Fitting a nanobody to a DUF2591 protein

This site on a DUF2591 domain-containing protein poses a mixed chemical problem. Tryptophans and aliphatic side chains lie among charged groups, so a binder has to cover greasy surface without stranding polar atoms away from water.

The target sequence: MSTVEMKTADLIGPALDWAVAVIEGYDLMKHPFRRAFIPNFGYCDYSPSTNWNFGGPLIEKYKLDIGAPMENIPGQWNANTEWGHPMGTPGPTALIAACRAIVREWLGEIVSVPAELISMGGTE

The starting nanobody: QVQLQESGGGLVQAGGSLRLSCAASRSISEFLATNWYRQPPGMQRELVATIFKGGRTRYADSVKGRFTISRDRARNTVYLQMNSLKPEDTGVYYCNALYLDEDDFGMESYWGQGTQVTVSS

Folding the sequences together gives this model.
Amino acid sequence: MSTVEMKTADLIGPALDWAVAVIEGYDLMKHPFRRAFIPNFGYCDYSPSTNWNFGGPLIEKYKLDIGAPMENIPGQWNANTEWGHPMGTPGPTALIAACRAIVREWLGEIVSVPAELISMGGTE
Amino acid sequence: QVQLQESGGGLVQAGGSLRLSCAASRSISEFLATNWYRQPPGMQRELVATIFKGGRTRYADSVKGRFTISRDRARNTVYLQMNSLKPEDTGVYYCNALYLDEDDFGMESYWGQGTQVTVSS
Repeated sequence: MSTVEMKTADLIGPALDWAVAVIEGYDLMKHPFRRAFIPNFGYCDYSPSTNWNFGGPLIEKYKLDIGAPMENIPGQWNANTEWGHPMGTPGPTALIAACRAIVREWLGEIVSVPAELISMGGTE
Repeated sequence: QVQLQESGGGLVQAGGSLRLSCAASRSISEFLATNWYRQPPGMQRELVATIFKGGRTRYADSVKGRFTISRDRARNTVYLQMNSLKPEDTGVYYCNALYLDEDDFGMESYWGQGTQVTVSS
């Protein structure tokens, strides 16, 4: 298996979801990395960056500050943690920004991810 | 391909303190997370504390306020400071690192050999 170092600000799709799952402590040792047992949901694809059922609870859990796009900058959401970066963490959606903010705070600005998850998530 | 070596265990009176060390064969900055687990006599191994790559920590409810996980990147070592020890803290303590290793079949957990902690009443 190969890995890729990525800036957390560039994470999207399965790679971003995987990084959140690592922080949440879900069992991802199976191949492919997307499937995990999640309490109350069973075995499923964990997709907090695109599915509100998984991503929405994280907003309260991590006490995120979510900002909608400015009137003249559509598609640029912002999220920050309680201990977050002064400029926050941008993303094209609220959930992507939220997940990136969590990953930045818990795993840092650069994270190594399985290369398979980059190719799987090549389209948004 | 990651080797972990625990030290610092021993016999201590209730109310006392110990500091466990976990020396790593790779830079601890590369681990996604480093954990301390413990196995009480006759029981299953349980997670005690975690320090994540970004520096945030998480603790089991039973040790919050008494135990502190920390790291020293210069010494390449992760610590568990255990204060106000109780007899129920007795067990073998294991260091564990979560690392995405290109030479293995995916994300792997690496374990040390363990260090015994015994808290007498």

All structures and binding outcomes here are computed, not measured. Residues are numbered sequentially along each chain, without an antibody scheme. Each candidate makes swaps in the template, the best binder so far.

In silico, G54->I with R56->S should sharply lower affinity. In the template's CDR2 loop, G54 makes a backbone hydrogen bond with target W106, while R56 forms a salt bridge with target E105 and lies against W83 and W106. The candidate has no reliable bound model. Crowding by isoleucine or loss of the charge could be responsible.

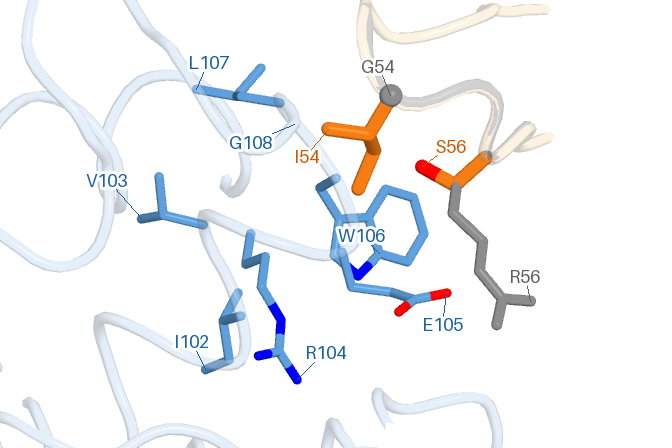
G54->I and R56->S overlaid on the template's pose near target E105 and W106, with old side chains gray, new ones orange and target residues blue. Each close-up shows one of several predicted models, with close polar atoms joined by dashes; the description keeps to bonds found in a majority of the models.

For binding, L32->V with L100->F is predicted to be very harmful. Binder L32 in CDR1 covers target W18 and V22, and binder L100 in CDR3 meets target M1, T3, W18, V113 and P114. Both replacements are hydrophobic, yet the candidate cannot be placed with confidence, suggesting that shape matters too.

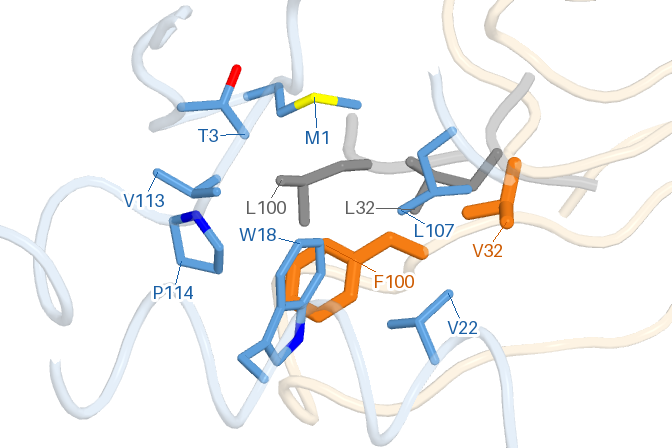
L32->V and L100->F beside target W18, V22, V113 and P114.

Applied to the template, G54->R with G55->N is expected to disfavor binding strongly. Binder G54 bonds to the backbone of target W106, which its neighbor G55 only grazes. No convincing complex emerges, perhaps because arginine needs too much room or the loop needs glycine's flexibility.

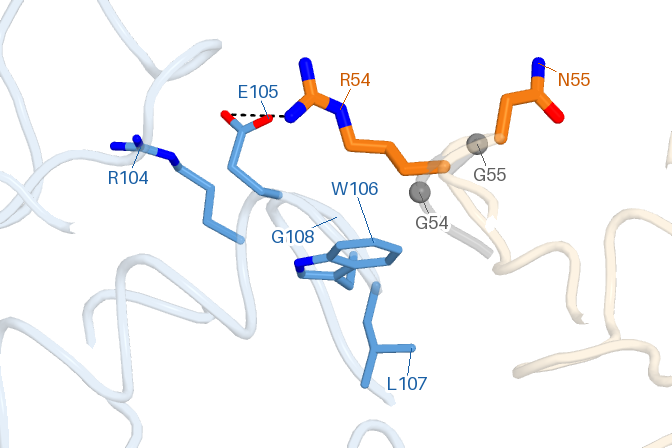
G54->R and G55->N near target E105, W106 and L107.

The candidate carrying L32->I and G55->L is predicted to bind far more weakly than the template. Isoleucine moves the branch point of the side chain covering target W18 and V22, while leucine adds bulk near target W106. With the binding geometry uncertain, neither swap can be singled out.

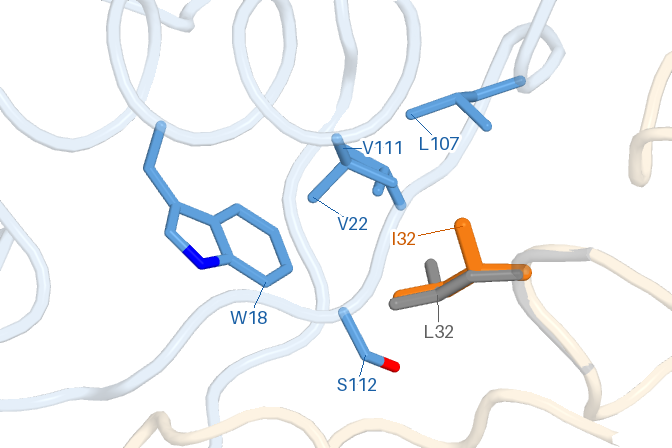
L32->I overlaid on the template's pose, near target W18 and V22.

The computed verdict on K53->T with L98->F is much worse binding. Binder K53 in CDR2 rests on target L107 and hydrogen-bonds to the backbone of target I110, a reach threonine probably lacks. Binder L98 in CDR3 only brushes target V22, and a ring may fit poorly there. No dependable structure is available to check either idea.

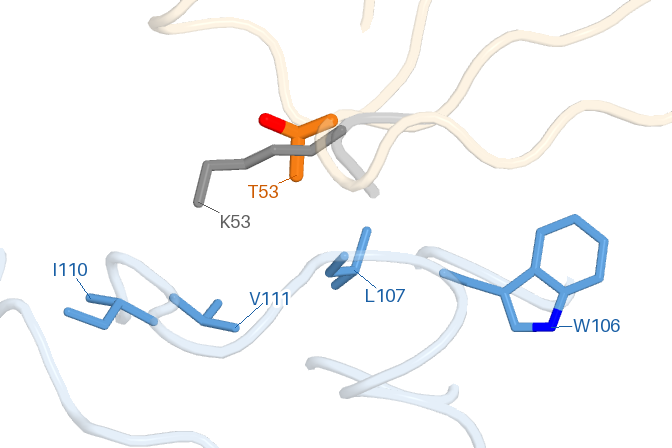
K53->T beside target L107 and I110.

In silico, R56->K with F105->G should raise affinity. Lysine keeps the salt bridge to target E105 and the contact with W106, but leaves W83. In the binder's CDR3, F105 has no consistent partner, and the glycine replacing it skims target S2, T3 and P114. Meanwhile, binder K53 loses its bond to target I110, and binder E102 its hold on target T3. These contacts do not explain the gain, though dropping an idle ring may help the loop settle. Both swaps enter the template.

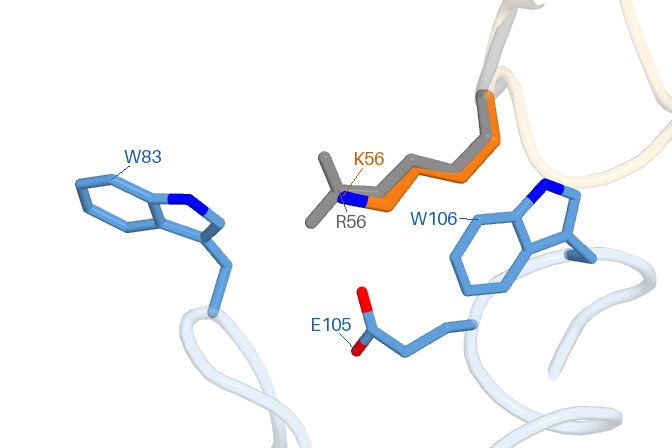
R56->K with target W83, E105 and W106.

For binding, F52->G with D104->S is modelled as very damaging. Binder F52 in CDR2 sits against target I23 and W106, whereas binder D104 in CDR3 hardly reaches target S2. The candidate finds no clear placement, and the missing aromatic ring seems the likelier cause.

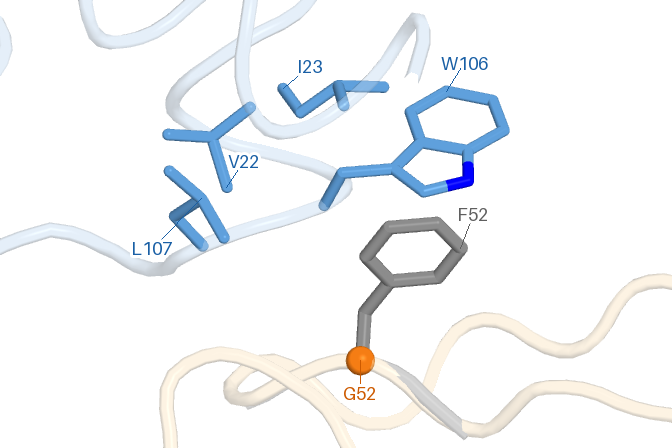
F52->G overlaid on the template's pose, near target I23 and W106.

Applied to the template, G54->A with G106->E is predicted to favor binding. Alanine preserves the backbone bond to target W106 and adds packing against W106 and L107, so its methyl group plausibly fills a small gap. In CDR3, glutamate reaches target K30, where glycine had no lasting contact. Their opposite charges may help, although no salt bridge is modelled. Either swap could supply the gain, and both are carried forward.

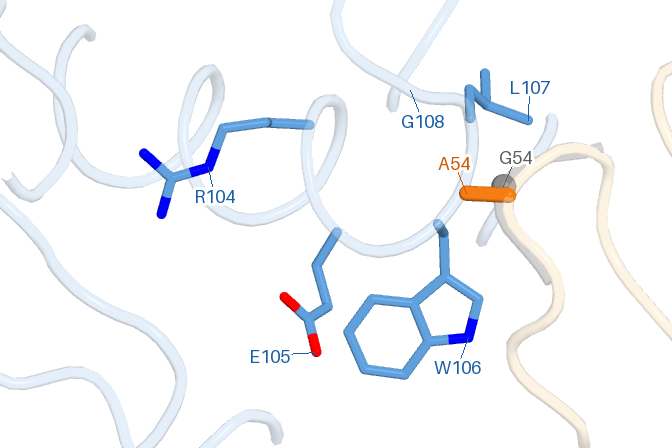
G54->A next to target W106 and L107.

With R58->M and L100->I, the binder is expected to hold far more weakly than the template. In CDR2, R58 hydrogen-bonds to target Y62 and the backbone of target I23. Methionine removes a positive charge near target K61, but trades those bonds for packing against Y62 and W106. Isoleucine keeps target T3, W18 and P114 while losing S112 and V113, and binder D103 loses its backbone bond to target S2. Both swaps may contribute.

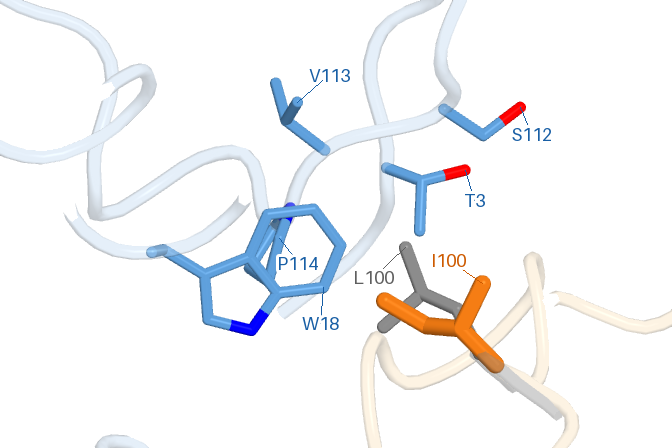
L100->I among target T3, W18, S112, V113 and P114.

The predicted verdict on L32->Q with E102->L is a large loss of binding. Glutamine puts a polar amide where leucine covered target W18 and V22, a plausible mismatch. Binder E102 in CDR3 bonds to target S2 backbone to backbone, which leucine could do in principle, but the resulting complex is too uncertain to tell.

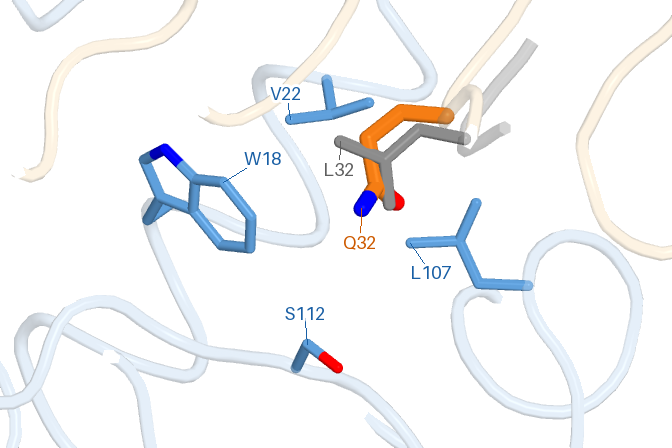
L32->Q facing target W18 and V22.

In silico, F52->N with D101->N should greatly lower affinity, and no trustworthy arrangement is found. Binder D101 in CDR3 has only a glancing contact with target T3. Suspicion falls more on binder position 52, where a small amide is a poor substitute for the ring against target I23 and W106.

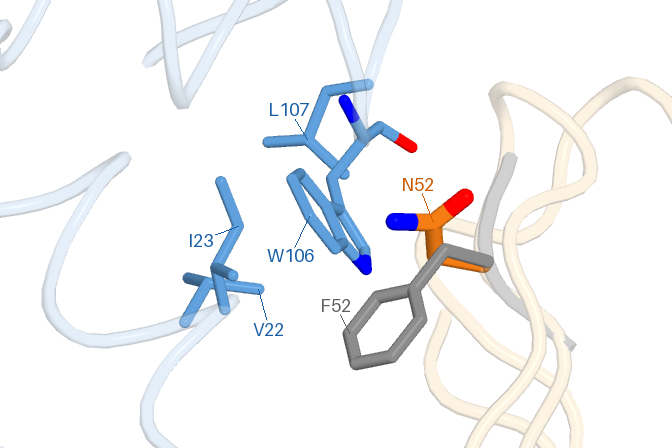
F52->N overlaid on the template's pose, beside target I23 and W106.

For binding, L32->G with D104->L is computed to be very harmful. Glycine removes the side chain covering target W18 and V22, while leucine replaces a charge at the fringe, near target S2. The candidate's position is unresolved, but the lost hydrophobic cover is a reasonable suspect.

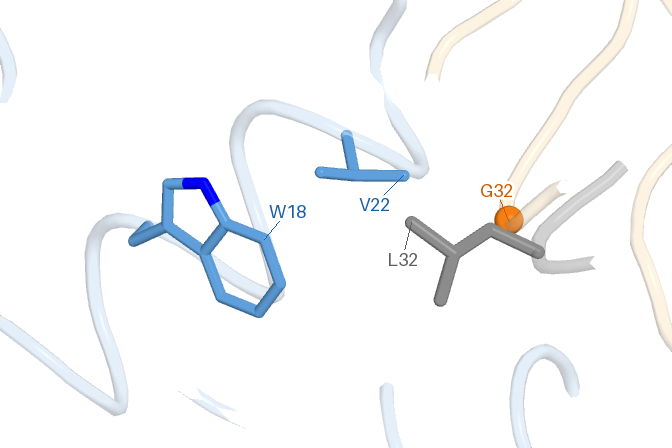
L32->G with target W18 and V22.

Applied to the template, L100->S with E102->Q is expected to disfavor binding. Serine touches and hydrogen-bonds to target T3 but gives up W18, S112, V113 and P114. Binder positions 102 and 103 lose their bonds to target S2, binder L32 leaves target V22, and binder E30 approaches the like-charged target E5. Binder F52 gains target L107 and binder K53 regains its bond to target I110, which apparently cannot compensate.

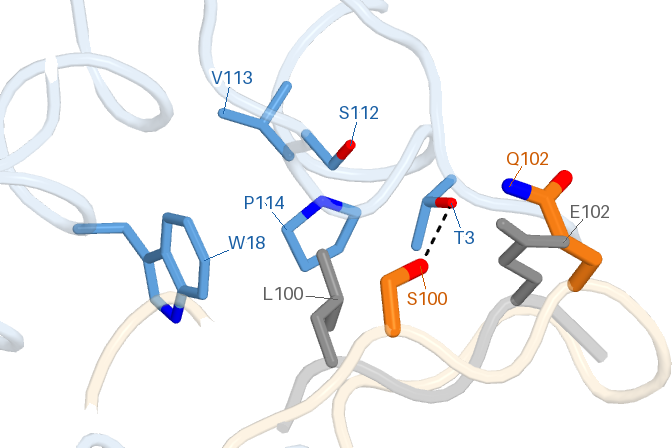
L100->S and E102->Q near target T3, W18 and P114.

The candidate with L100->M and G105->L is predicted to bind far more weakly than the template. Methionine, like isoleucine, misses target S112 and V113, while the new leucine leans on target M1 in place of glycine's light contacts. Binder K53 recovers its bond to target I110, but binder D103 and M107 lose target S2 and W18, respectively. CDR3 may simply sit less snugly.

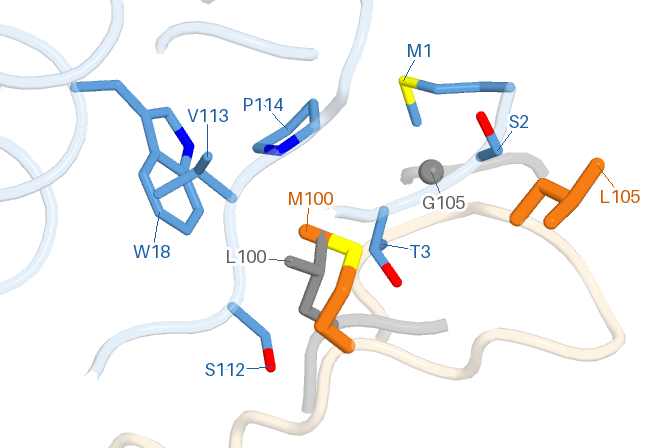
L100->M and G105->L with target M1, T3, W18 and P114.

The modelled verdict on A54->V with L98->Q is much poorer binding, with no credible bound structure. Valine may overfill the space alanine occupies against target W106 and L107, and glutamine brings polarity near target V22.

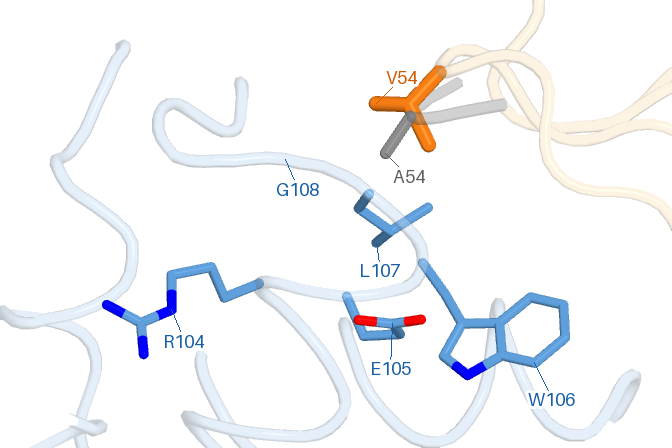
A54->V beside target W106 and L107.

The best design carries R56->K, F105->G, G54->A and G106->E, and is predicted to bind far better than the start, with a confidently modelled interface.

Its sequence: QVQLQESGGGLVQAGGSLRLSCAASRSISEFLATNWYRQPPGMQRELVATIFKAGKTRYADSVKGRFTISRDRARNTVYLQMNSLKPEDTGVYYCNALYLDEDDGEMESYWGQGTQVTVSS

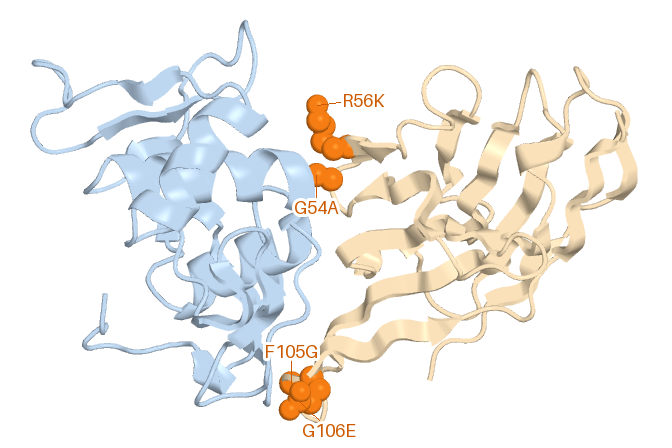
The whole complex, with the target pale blue, the binder pale orange and side chains that differ from the start as orange spheres.

The predictions favor a closely fitted hydrophobic center: binder L32 on target W18 and V22, binder F52 on target I23 and W106, and binder L100 between target W18 and the S112 to P114 strand. Around it, they favor a small alanine at binder position 54, a positive side chain at 56 for target E105, and arginine's hydrogen bonds at 58. In CDR3, they favor glycine at 105 and a glutamate at 106 that reaches target K30.

Because swaps come in pairs, each preference is an inference. Still, the predictions argue against shrinking, reshaping or adding polarity to binder positions 32, 52 and 100, and against anything larger than alanine at 54.